The target is TraF, a conjugative transfer signal peptidase from Alphaproteobacteria. The site is a patch of loops and short helical and strand segments that mixes prolines and other hydrophobic side chains with polar and charged ones. The binder is a nanobody.

Target sequence: MTRRRYFILTLFLAGGLGGSFATVAWLDPRPRLIWNASASAPIGLYRLQVGNQAARGDLVAIMPPRDLAQQMAKRRYLANGMPMLKRIAALPGQTVCRHGANVSIDGARVAVAHPRDRSGRPLPVWRGCHIVLAQQLFVINAVPDSFDSRYFGPIPDAGLIGRAQPLFTRDAPDEPPVWRGLGHSTASPTATKDHSPCR

Starting nanobody: EVQLQESGGGLVQAGGSLRLSCAASGSISDAYSMGWYRQAPGKQREVVAVIYGDDNPSYVDSVKGRFTISRDNAKNTVYLQMNSLKPEDTAVYYCNVFGFFSSDYEEWGKGTLVTVSS

All structures and binding changes here are computational predictions, not measurements. Each step mutates the baseline, the best design so far. Numbering is sequential along each chain rather than by an antibody scheme. Mutated residues belong to the nanobody, and the residues they contact belong to TraF.

## Step 1: G99D and F100L

In CDR3, G99 has no lasting contact, while F100 lies against TraF's P65, D67, L68, F152 and I155. The pair is computed to be favorable and becomes the baseline.

D99 stays unengaged, and L100 sits against P124 and F152. The nanobody's Y52 gains a hydrogen bond to the P154 backbone and its F98 reaches W126, though a few other contacts lapse. A smaller hydrophobic side chain may let the loops settle better, but neither mutation is tested alone.

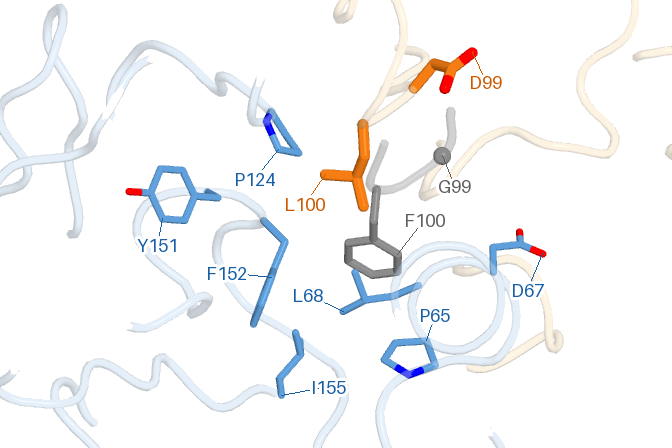
G99D and F100L near TraF's L68, P124 and F152, with old side chains gray, new ones orange and target residues blue. Each close-up shows one of several predicted models, with close polar atoms joined by dashes; only those that persist from model to model count as bonds in the text.

## Step 2: V50N and S58Y

Both CDR2 residues touch TraF's L133, and S58 also meets Q136. The result is computed to be strongly unfavorable.

No reliable pose emerges. A polar asparagine may suit the leucine poorly, or tyrosine may be too bulky here.

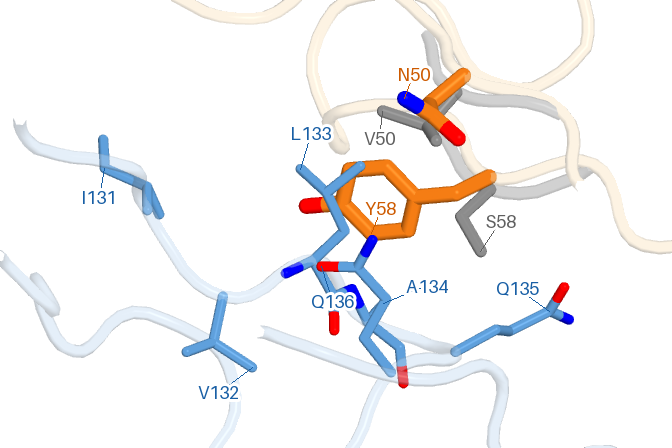
V50N and S58Y, laid onto the baseline pose, near TraF's L133 and Q136.

## Step 3: Y105R

Y105, in CDR3, rests against TraF's V125, W126 and R127 and hydrogen bonds to R127. Arginine is computed to be neutral, so the baseline stays.

Only the V125 contact survives, suggesting that the others contribute little.

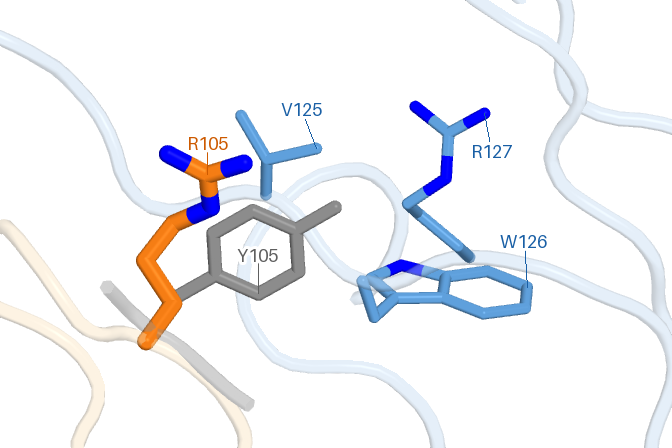
Y105R beside TraF's V125, W126 and R127.

## Step 4: D30E

D30, in CDR1, just grazes TraF's D67. Lengthening it is computed to make no real difference, and the mutation is dropped.

Glutamate keeps the same charge and the same marginal contact.

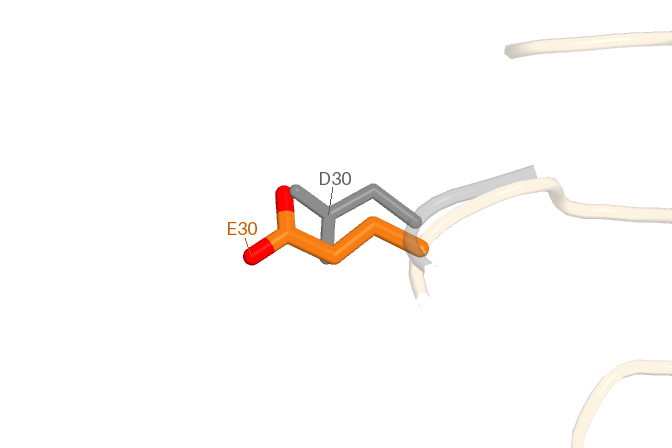
D30E, with no target residue close enough to be drawn.

## Step 5: L100V and F101P

L100 contacts TraF's P124 and F152, while F101 lies against Q71, R75 and P124. Changing both is computed to be highly unfavorable.

The model cannot place this variant with confidence. Valine shortens one side chain, while proline removes an aromatic ring and constrains the backbone, so either could unsettle CDR3.

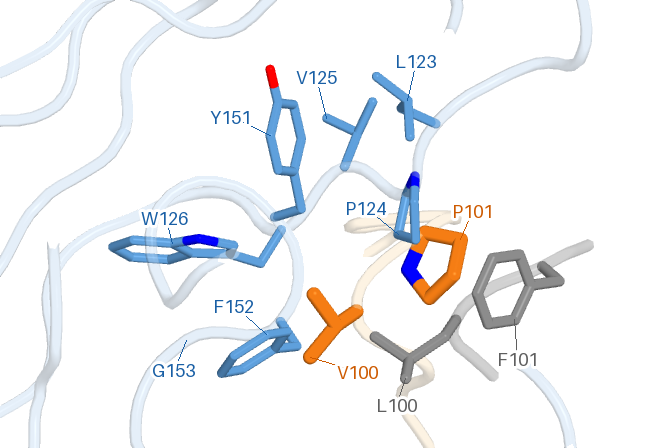
L100V and F101P, laid onto the baseline pose, near TraF's P124 and F152.

## Step 6: Y52D and L100I

Y52, in CDR2, hydrogen bonds to TraF's Q136 and the P154 backbone and covers I155 and P156. L100 touches P124 and F152. This combination is computed to be unfavorable.

The pose shifts. D52 keeps only P156, and I100 now meets D67, L68 and F152. A new salt bridge from the nanobody's D30 to TraF's R66 apparently cannot offset the losses.

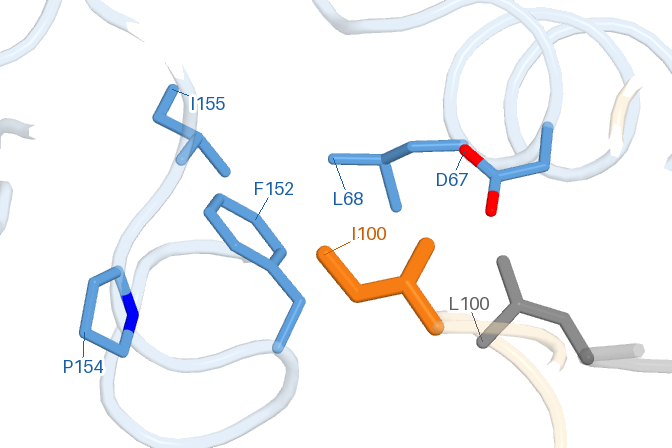
L100I near TraF's D67, L68 and F152, with the old binder laid onto the new pose.

## Step 7: S33R and D99G

Neither S33 in CDR1 nor D99 in CDR3 has a steady contact. Together, the mutations are computed to be favorable, and both are carried forward.

R33 only brushes TraF's P154, and the restored glycine remains unengaged. Nearby, the nanobody's L100 adds L68 and Q71, and its F101 adds Y77. The benefit may be indirect, through loop shape, and cannot be assigned to either mutation.

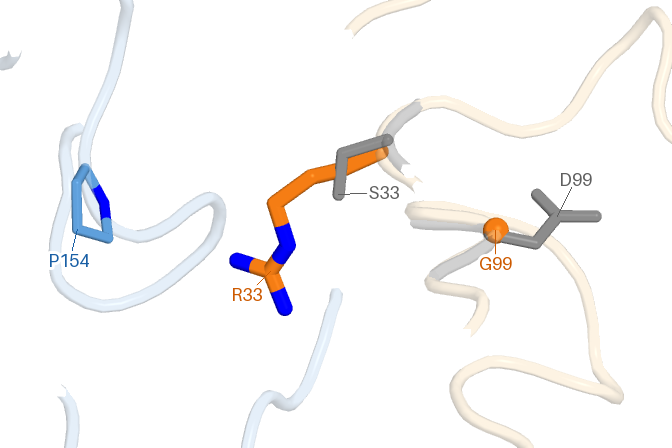
S33R and D99G, with TraF's P154.

## Step 8: Y32N and S58D

Y32, in CDR1, leans on TraF's P65 and L68, and S58 on L133 and Q136. Here the change is computed to be very unfavorable.

N32 makes only faint contact with D67 and L68. D58 keeps L133 and hydrogen bonds to the Q135 backbone. Losing the ring's hydrophobic cover, or placing a charge beside a leucine, could outweigh that bond.

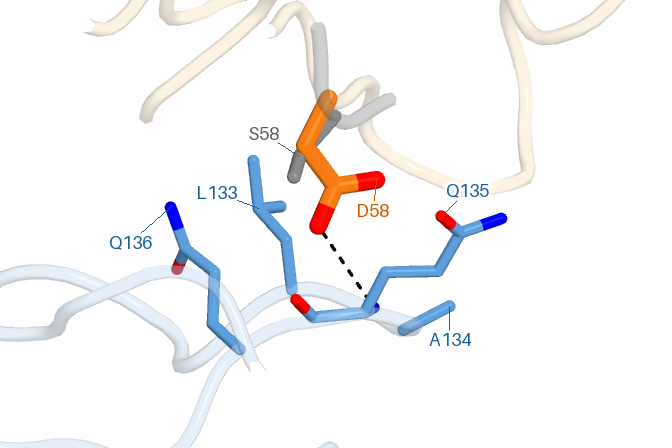
S58D beside TraF's L133, Q135 and Q136.

## Step 9: L100R and F101Y

In this baseline, L100 touches TraF's L68, Q71, P124 and F152, and F101 touches Q71, R75, Y77, P124 and F147. The double mutation is computed to be sharply unfavorable.

No dependable pose is found. A charged arginine seems ill suited to such a hydrophobic spot, though the added hydroxyl at 101 could also interfere.

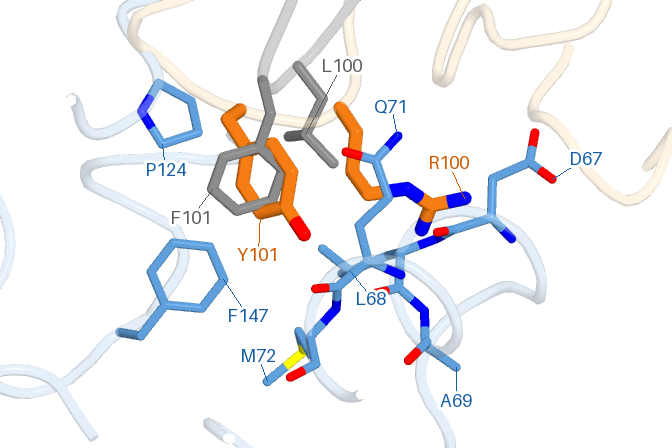
L100R and F101Y, laid onto the baseline pose, near TraF's L68, Q71, P124 and F147.

## Step 10: D30G and Y105P

D30 now has no consistent contact, and Y105 only skims TraF's V125. The pair is computed to leave binding about the same and is not kept.

G30 remains unengaged, and P105 likewise skims V125. Tolerating such drastic substitutions suggests that both positions are peripheral.

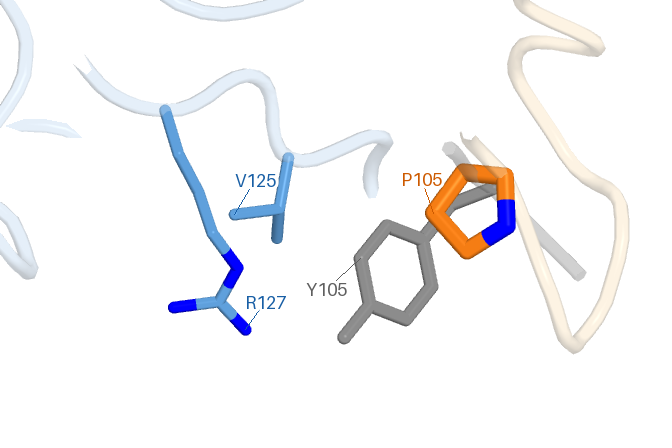
Y105P near TraF's V125 and R127.

## Step 11: F98W

F98, in CDR3, lies against TraF's V125 and F152. Tryptophan here is computed to be favorable and joins the baseline.

W98 contacts W126 and F152, and the nanobody's Y32 gains a hydrogen bond to the F152 backbone. The larger ring probably spans the two target aromatics better. The gain comes despite the nanobody's R71 now sitting near TraF's R66, another positive charge.

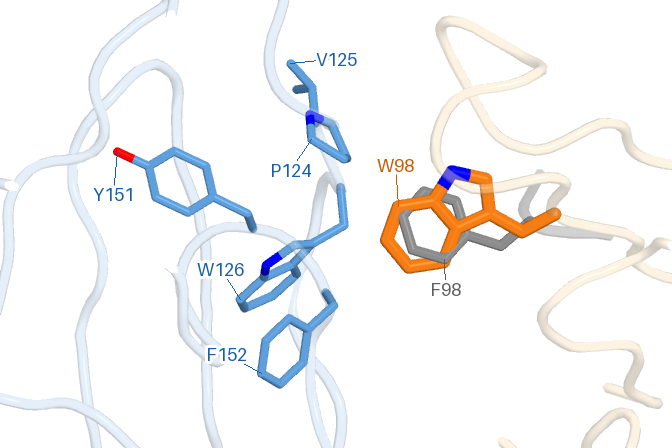
F98W among TraF's V125, W126 and F152.

## Step 12: W98R and F101I

W98 touches TraF's W126 and F152, while F101 spreads across Q71, R75, Y77, P124 and F147. Replacing both rings is computed to be unfavorable.

R98 offers just a hydrogen bond to the V125 backbone, and I101 retains only Q71. The lost aromatic packing is the likely cost.

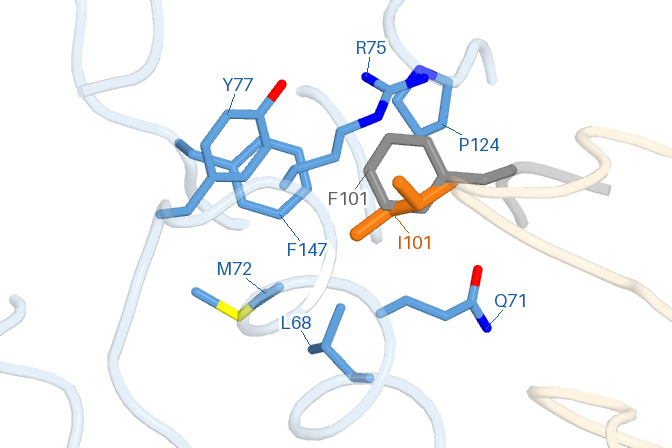
F101I near TraF's Q71, R75, Y77, P124 and F147.

## Step 13: L100S and F101L

L100 sits against TraF's P124 and F152, with F101 in the neighboring patch from Q71 and R75 to F147. These mutations are computed to be unfavorable.

S100 merely grazes Q71. L101 loses Y77 but keeps the other contacts and adds backbone hydrogen bonds to Q71 and R75. That points toward the small, polar serine as the greater problem, although the two are not separated.

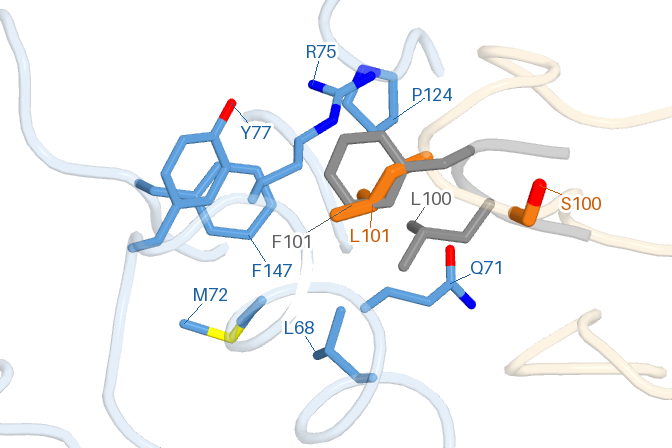
L100S and F101L near TraF's L68, Q71, R75 and P124.

## Step 14: Y52D

Y52 hydrogen bonds to TraF's Q136 and the P154 backbone and rests on P156. On its own, aspartate is computed to be strongly unfavorable.

D52 hardly reaches P65 and P156, and the nanobody's Y32, N56 and S58 lose contacts too. The short, charged side chain apparently replaces neither the ring's packing nor the hydroxyl's reach.

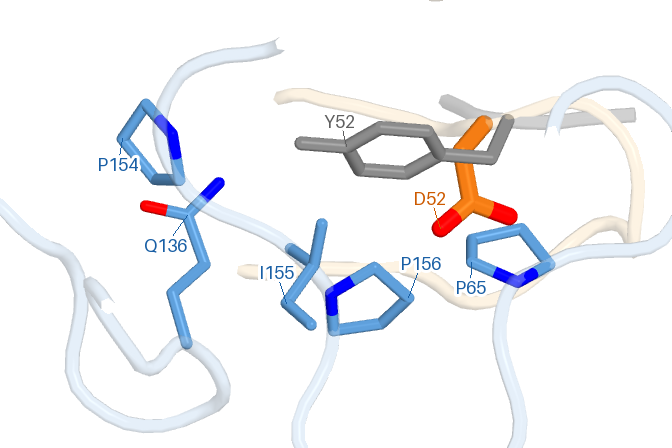
Y52D near TraF's Q136, P154 and P156.

## Step 15: S58V

S58 contacts TraF's L133 and Q136. Valine is computed to be essentially neutral, leaving the baseline in place.

V58 keeps both contacts and adds Q135. A small, uncharged side chain seems sufficient here, and the extra contact brings no clear benefit.

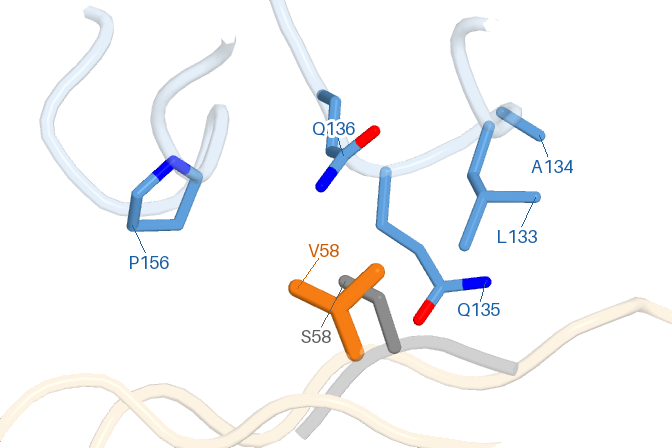
S58V beside TraF's L133, Q135 and Q136.

## Step 16: Y52F and L100F

Y52 links TraF's Q136 and P154 by hydrogen bonds while covering P156, and L100 meets P124 and F152. Phenylalanine at both positions is computed to be very unfavorable.

F52 lies against I155 and P156 but cannot make either bond. F100 touches L68, Q71 and P124 and misses F152. Either loss could contribute.

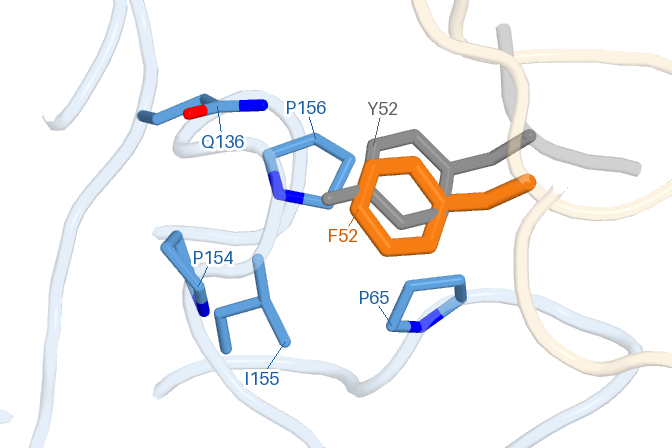
Y52F near TraF's Q136, P154, I155 and P156.

## Step 17: Y52F and G53W

Y52 has the same hydrogen bonds to Q136 and P154, and the backbone of neighboring G53 bonds to TraF's R66. This CDR2 pair is computed to be heavily unfavorable.

F52 keeps only P156. W53 presses against R66 and D67 without the backbone bond, and the nanobody's Y32 loses its hold on F152. Both Y52F variants fare badly, which suggests that the hydroxyl matters, though each carries a second mutation.

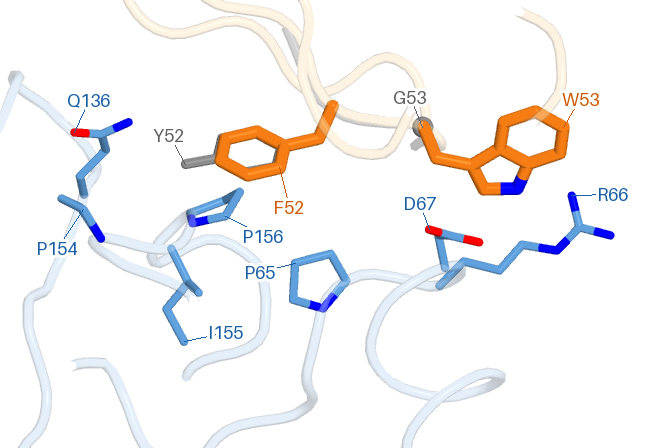
Y52F and G53W near TraF's R66, D67, Q136 and P156.

## What the predictions favor

The best design is the baseline from step 11, carrying S33R, F98W and F100L. Its interface is confidently modelled, and its predicted binding is far better than the starting nanobody's.

Final nanobody: EVQLQESGGGLVQAGGSLRLSCAASGSISDAYRMGWYRQAPGKQREVVAVIYGDDNPSYVDSVKGRFTISRDNAKNTVYLQMNSLKPEDTAVYYCNVWGLFSSDYEEWGKGTLVTVSS

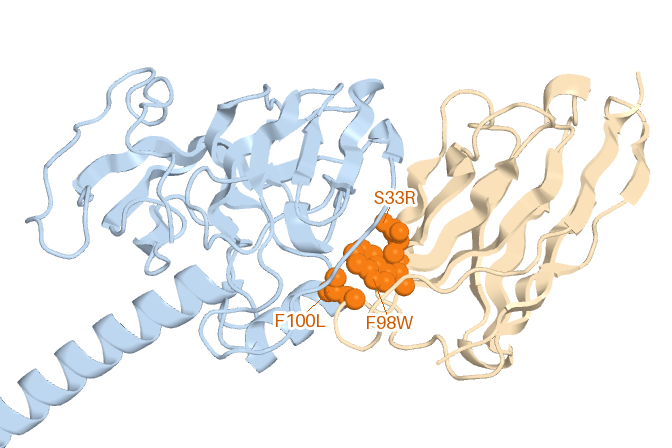
The final complex, with TraF pale blue, the nanobody pale orange and side chains that differ from the start as orange spheres.

In CDR3, the predictions favor a hydrophobic trio: tryptophan at 98 against TraF's W126 and F152, leucine at 100 against P124 and F152, and phenylalanine at 101 reaching Q71, R75, Y77 and F147. The evidence is cleanest for W98, since 100 and 101 change only in pairs.

In CDR2, they favor tyrosine at 52, with its ring on TraF's P156 and hydrogen bonds to Q136 and the P154 backbone. The nanobody's G53 and Y32 appear worth keeping for their bonds to R66 and the F152 backbone. Position 58 accepts serine or valine beside TraF's L133, while 30 and 105 tolerate change without gain.

The changes to avoid are those that strip Y52 of its ring or hydroxyl, put polar or charged side chains into the CDR3 trio, or bring bulk or charge to 58, although most of these warnings rest on paired mutations.